A binder for this site had to reconcile two kinds of chemistry: a nonpolar patch of methionines and aromatic rings, and a surrounding surface rich in carboxylates, which are costly to bury without polar partners. The target was a halobacterial protein of the polyketide cyclase / dehydrase and lipid transport family.

Target sequence: MHNVSVEKVISVPAKHVWTALDEFGHVSEYNPHVATSKIIDGPETGVGATRECVFEDGDRIEEEIIEYSPESNYTVEFIDVGSMPLKRNRVQISVEERGDATAVTMAATFKPKYGFFGTVMAKLMMESRFRKTFEEVLDGLEAYVIADREGNTERV

Starting design, an 88-residue minibinder: HLSLKEFLKRFYPDYYRFLFPPHYHHSQSVEGLEADIEELKRQIAEAEAAGGSEENKAKIKKLKAMLKRRQRLLRKFKAVEEYKARNA

Predicted complex (target, then binder):
């Protein structure tokens, strides 16, 4: 099992940031890597909510909320990892108030494919790739919530 | 002999794809998105000039969708820059 964590402070109040994250089926609105997303099973949010995410290259994954603390955090487990080289992947997203701003943390716990080779690849390269990807997601989240607060949000 | 990248591409393609994401992955800055948009416009123009095969039509449709997505992202990232400038 390997871990990676990224934090970003977004200059928007935590309740506003949480509202965006809680729209679980609308992750494509802020995650710049997800072309389309929708709820495919369970409730719209909270434990058991299950979404499909399709990337620009056509790869698709399925994710389910397995732990949920309203206005604080949730953990998703990848039910279908698509073509990712992973046996297991869990991602926790959490928000914490920082005055008028919000600290948003993305933390992954993952198990790579291919035994020993996957363990070496995870240590050397996958953690770096995960960190870069999470930074890009958090930048997209910042852009989305700022645009939404200013009334400039556009859905596709 | 093979580079690590070429080795992964041949024998572990899922690792290759994960570690080296596809080239249509967008930039994360206003300047980078502007450059991405200009390149996509160039690729669309080139594909339109190449003719009307069904494969080429599908390529143009995909490139236009990528362009629209980058234009939407650019508007959002410009809004972030303006917001930060007002609240600096």

All structures, and each substitution's effect on binding, were computed rather than measured. Residues below belong to the binder unless assigned to the target.

## Trial 1: positions 22 and 76

With p.Pro22Gly in a loop and p.Lys76Arg in helix 4, the binder ranked better than the start and became the working design. Lys76 had hydrogen-bonded to the backbone of target Glu29. Arginine kept that bond, added one to the backbone of target Glu154, and lay against target Ala143 and Tyr144. Residue 22 made no lasting contact in either form. Arginine's broader, multi-donor head group plausibly helped, although greater loop flexibility may also have contributed.

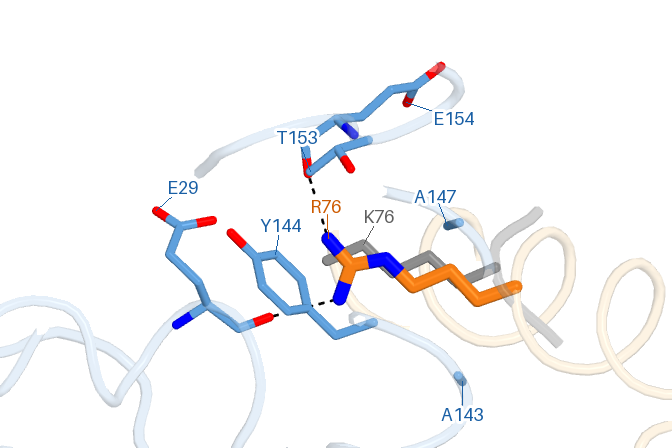
The p.Lys76Arg site, with the old side chain gray, the new one orange, and target residues including Glu29, Tyr144 and Glu154 blue. Throughout, dashed lines are the polar contacts of just the one model drawn; some don't hold up in repeat predictions, and the text doesn't count them.

## Trial 2: positions 15 and 24

Predicted affinity was essentially unchanged by p.Tyr15Asn in helix 2 and p.Tyr24Phe in the loop, so the working design stayed. Tyr15 had contacted target Pro85, Tyr114, Phe117, Met121 and Met126 and bonded to the backbone of target Lys113; asparagine only grazed the proline. Phe24 largely withdrew from target Glu56 and Asp57. The contacts did not explain why such losses were tolerated.

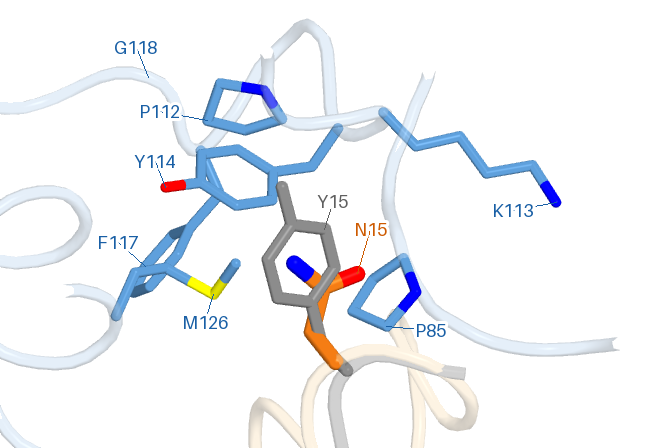
The p.Tyr15Asn site with target Pro85, Tyr114 and Phe117.

## Trial 3: positions 14 and 15

The helix 2 pair p.Asp14Trp and p.Tyr15Leu scored below the working design. Tryptophan reached target Met84 but forfeited aspartate's hydrogen bond to target Tyr114, while leucine touched only target Pro85 and Phe116. Leu4 and Tyr12 also lost contacts, suggesting a poorer fit across the nonpolar patch.

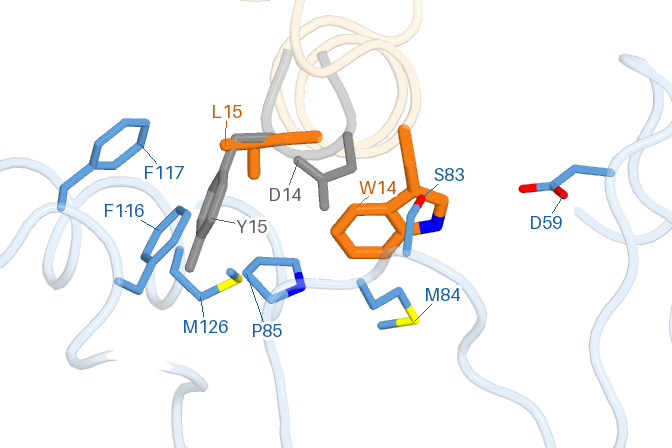
Substitutions p.Asp14Trp and p.Tyr15Leu with target Met84, Pro85 and Phe116.

## Trial 4: positions 18 and 76

Combining p.Phe18Tyr in helix 2 with the reversion p.Arg76Lys gave far lower predicted affinity. Tyrosine kept phenylalanine's contacts with target Pro85, Met126, Arg129 and Phe130 and added target Met84, possibly burying its hydroxyl unfavorably. Lysine relinquished target Glu154 and Tyr144, and the salt bridge from Arg17 to target Asp57 disappeared. Either substitution could have contributed.

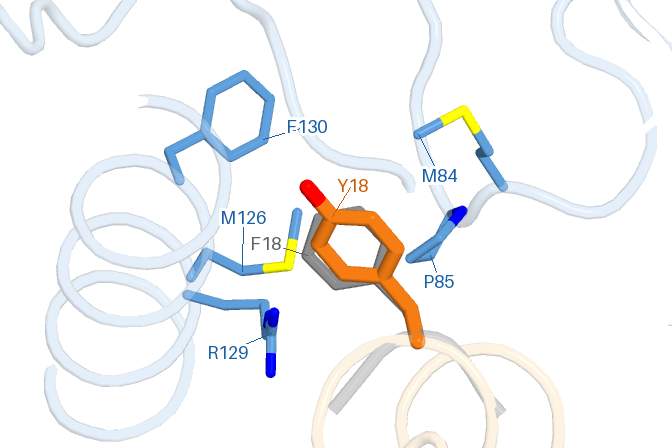
The p.Phe18Tyr site with target Met84, Met126 and Phe130.

## Trial 5: positions 12 and 14

The design carrying p.Tyr12Val, just before helix 2, and p.Asp14Tyr ranked worse. Residue 12 exchanged target Tyr114 and Phe117 for target Met126, and Tyr14 found no stable partner. The binder shifted, drawing Tyr15 and Phe18 away from target Pro85, so the original pair may have helped to position helix 2.

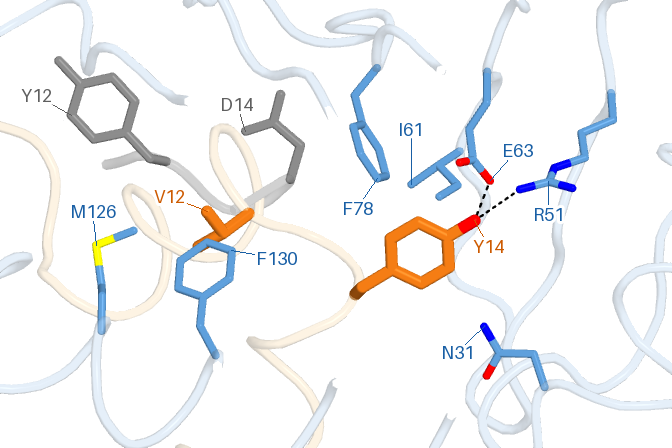
Substitutions p.Tyr12Val and p.Asp14Tyr, with the old binder superposed on the new pose and target Phe78, Met126 and Phe130 drawn.

## Trial 6: positions 14 and 18

Together, p.Asp14Glu and p.Phe18Ser were expected to hurt binding. Glutamate lost the hydrogen bond to target Tyr114, and serine retained only target Pro85 from the ring's former partners. A small polar side chain probably left the target's Met126 and Phe130 poorly covered.

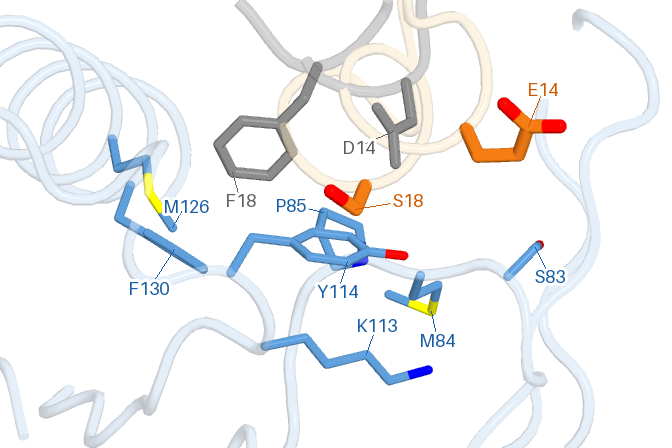
Substitutions p.Asp14Glu and p.Phe18Ser with target Pro85, Tyr114 and Phe130.

## Trial 7: positions 15 and 76

Predicted affinity was lower with p.Tyr15Val and p.Arg76Ala. Valine still met target Pro85, Tyr114 and Phe117 but no longer reached the methionines, and alanine kept only target Ala143. Neither side chain can donate a hydrogen bond, and the lost bonds to the target backbone may explain part of the decline.

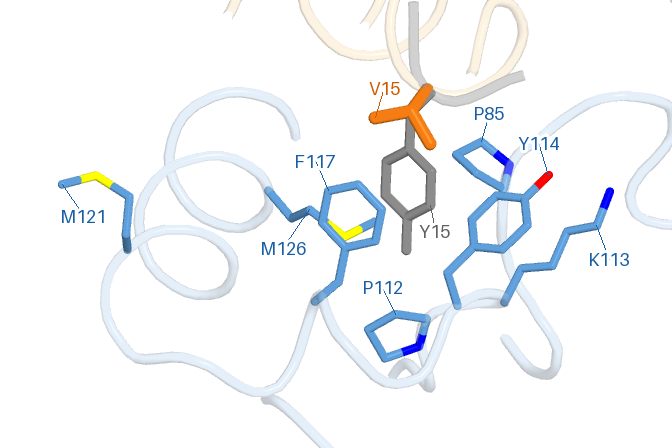
The p.Tyr15Val site with target Pro85, Phe117 and Met121.

## Trial 8: positions 18 and 21

Pairing p.Phe18Gly with the loop substitution p.Pro21Ile produced a design that ranked worse. Glycine gave up all of the ring's packing, and isoleucine lost proline's marginal contact with target Arg129, which Phe20 now met. Glycine may also have loosened helix 2, as Asp14, Tyr15 and Leu19 each lost an interaction.

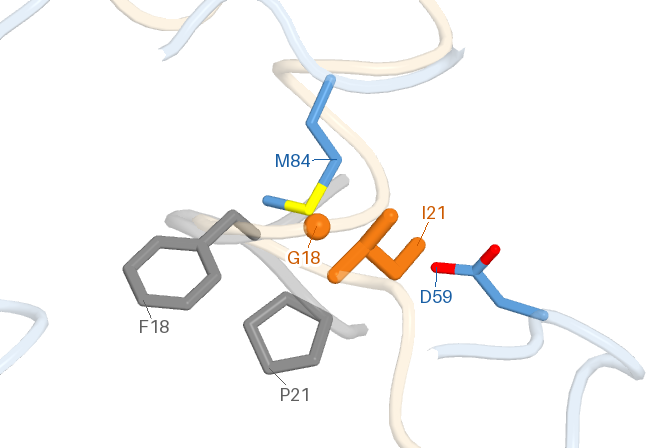
Substitutions p.Phe18Gly and p.Pro21Ile with target Asp59 and Met84, the old binder overlaid on the new pose.

## Trial 9: positions 25 and 80

A variant with p.His25Asn in the loop and p.Val80Ile in helix 4 scored below the working design. Asparagine lost histidine's hydrogen bond to target Glu136. Isoleucine stayed on target Ile146 but traded target Ala143 for Glu142, perhaps because its extra bulk fitted less well between the helices.

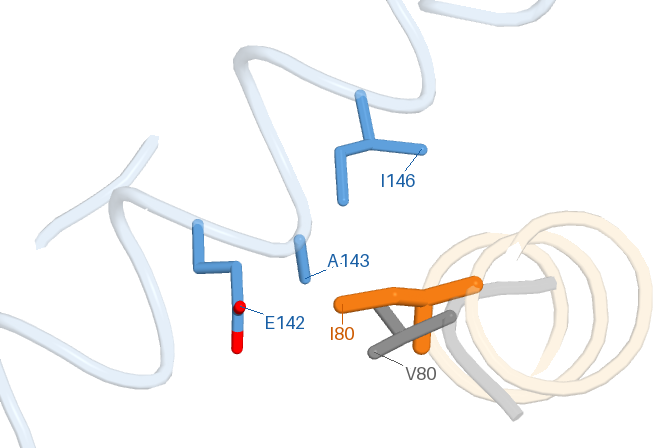
The p.Val80Ile site with target Glu142, Ala143 and Ile146.

## Trial 10: positions 21 and 24

The loop substitutions p.Pro21Leu and p.Tyr24His ranked about level with the working design and were not kept. Leucine, like proline, merely brushed target Arg129, while histidine left target Glu56 and Asp57. New contacts from His23 to target Phe55, Asp59 and Met84 may have compensated.

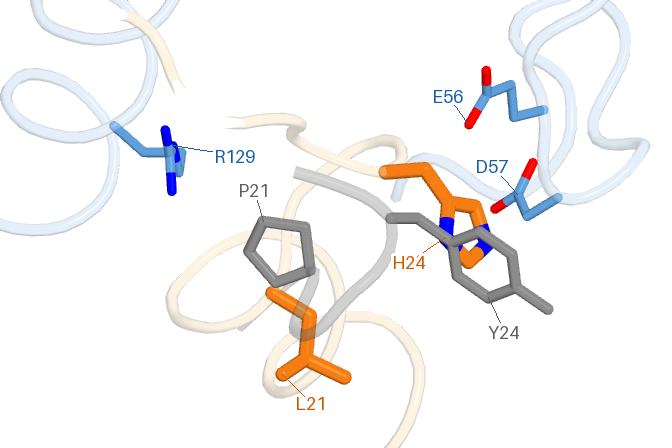
Substitutions p.Pro21Leu and p.Tyr24His with target Glu56, Asp57 and Arg129.

## Trial 11: positions 14 and 19

In helix 2, p.Asp14Glu with p.Leu19Phe was expected to make little difference, and neither was carried forward. This time glutamate preserved the bond to target Tyr114 and formed a salt bridge with target Lys113. Phenylalanine met target Met125, Met126 and Arg129 just as leucine had, suggesting room for either hydrophobic shape.

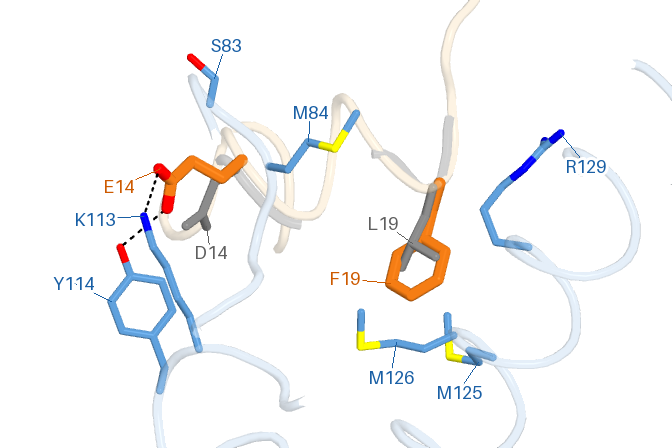
Substitutions p.Asp14Glu and p.Leu19Phe with target Lys113, Tyr114 and Met125.

## Trial 12: positions 62 and 70

With p.Lys62Leu and p.Arg70Asp in helix 4, the design ranked far worse. Both original residues had engaged target Glu56, lysine through a backbone hydrogen bond and arginine through a salt bridge. Leucine could not supply that bond, and aspartate placed one carboxylate near another. Repulsion was a likely contributor, though it was not tested alone.

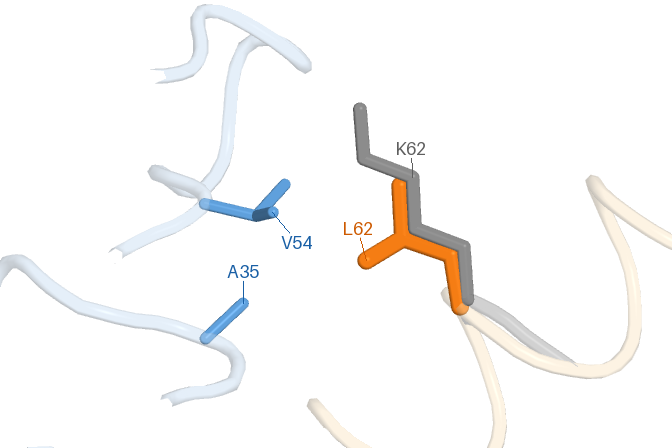
The p.Lys62Leu site with target Ala35 and Val54, the old binder superposed on the new pose.

## Trial 13: positions 14 and 76

Introducing p.Asp14Pro and p.Arg76Lys lowered predicted affinity. Proline lost the bond to target Tyr114, and nearby Tyr12 left the target's Tyr114 and Phe117. Lysine formed a salt bridge with target Glu29 in place of arginine's backbone bonds, which apparently did not offset the combined losses.

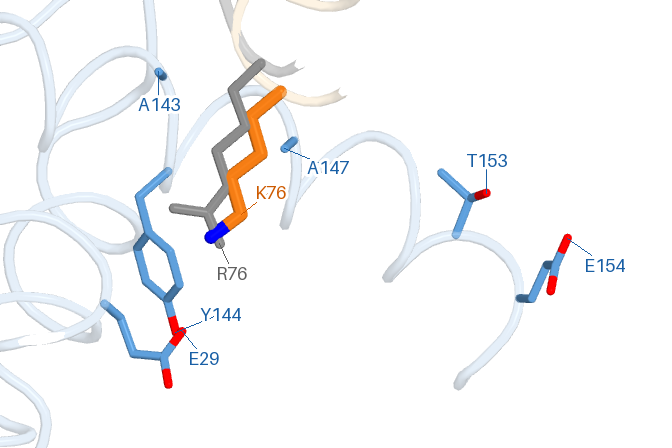
The p.Arg76Lys site with target Glu29, Ala147 and Glu154.

## Trial 14: positions 28 and 72

The combination of p.Gln28Arg in the loop and p.Arg72Ile in helix 4 scored far above the working design and replaced it. Glutamine had simply rested against target Glu136; arginine kept that contact and added salt bridges to target Glu135 and Asp139. Isoleucine preserved the packing of Arg72 against target Glu154 and Val156. Charge pairing offered the clearest explanation, but a nonpolar residue at 72 may also have been cheaper to bury.

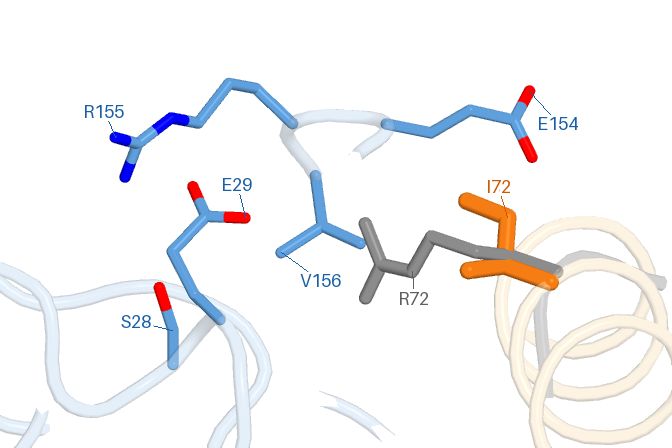
The p.Arg72Ile site with target Glu29, Glu154 and Val156.

## Trial 15: positions 15 and 76

Against the new working design, p.Tyr15Trp with p.Arg76Ser had far lower predicted affinity. Tryptophan remained on the nonpolar patch and bonded to the backbone of target Lys113, although Leu4 and Leu19 lost packing. Serine surrendered arginine's backbone bonds and scarcely reached target Ala143. Crowding by the indole and serine's short reach were both possible causes.

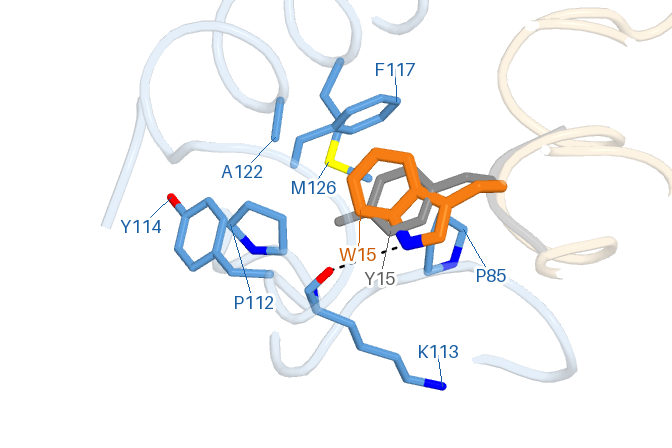
The p.Tyr15Trp site with target Pro112, Lys113 and Phe117.

## Trial 16: positions 8 and 28

The substitutions p.Leu8Ala in helix 1 and p.Arg28Lys were expected to hurt. Alanine lost leucine's contacts with target Phe117 and Met121. Lysine still touched target Glu136 but made neither salt bridge, suggesting that positive charge alone could not reproduce arginine's reach and geometry.

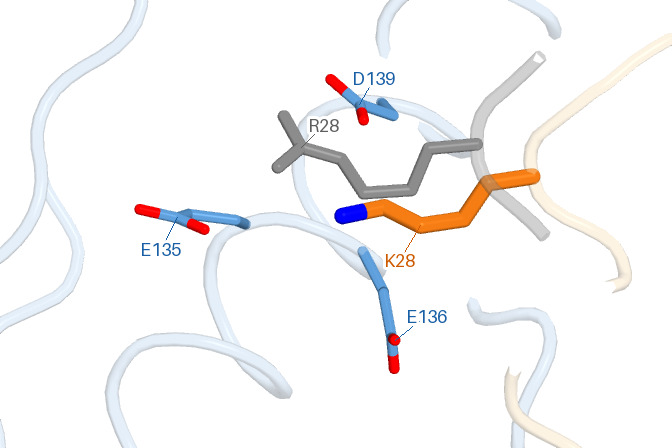
The p.Arg28Lys site with target Glu135, Glu136 and Asp139.

## What the predictions favored

The best design came from trial 14. It carried p.Pro22Gly, p.Gln28Arg, p.Arg72Ile and p.Lys76Arg, ranked far better than the start, and had a confidently predicted interface.

Final sequence: HLSLKEFLKRFYPDYYRFLFPGHYHHSRSVEGLEADIEELKRQIAEAEAAGGSEENKAKIKKLKAMLKRRQILLRRFKAVEEYKARNA

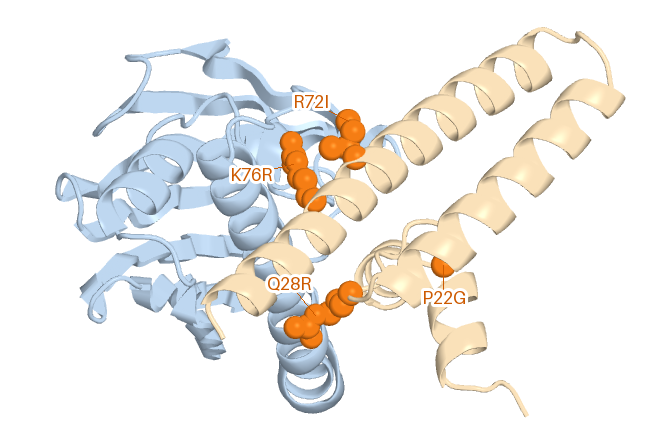
The final complex, with the target pale blue, the binder pale orange, and side chains that differ from the start as orange spheres.

Because substitutions came in pairs, preferences at single positions remained inferences. On the acidic surface, the predictions favored long, positively charged donors: Arg28 beside target Glu135 and Asp139, Arg76 at the backbone of target Glu29 and Glu154, and Lys62 and Arg70 around target Glu56. Isoleucine suited position 72, and His25 and Val80 were best left together as they were.

On the nonpolar patch, they favored Leu8, Tyr12 and Phe18, leucine or phenylalanine at 19, and an acidic residue at 14 able to bond to target Tyr114. Tyr15 packed extensively, but the tolerated asparagine variant showed it was not indispensable. Positions 21 and 24 also accepted some variation. The changes to avoid, on these predictions, were an acidic side chain near target Glu56, shorter replacements for Arg28 or Arg76, and small or hydroxyl-bearing residues at 18.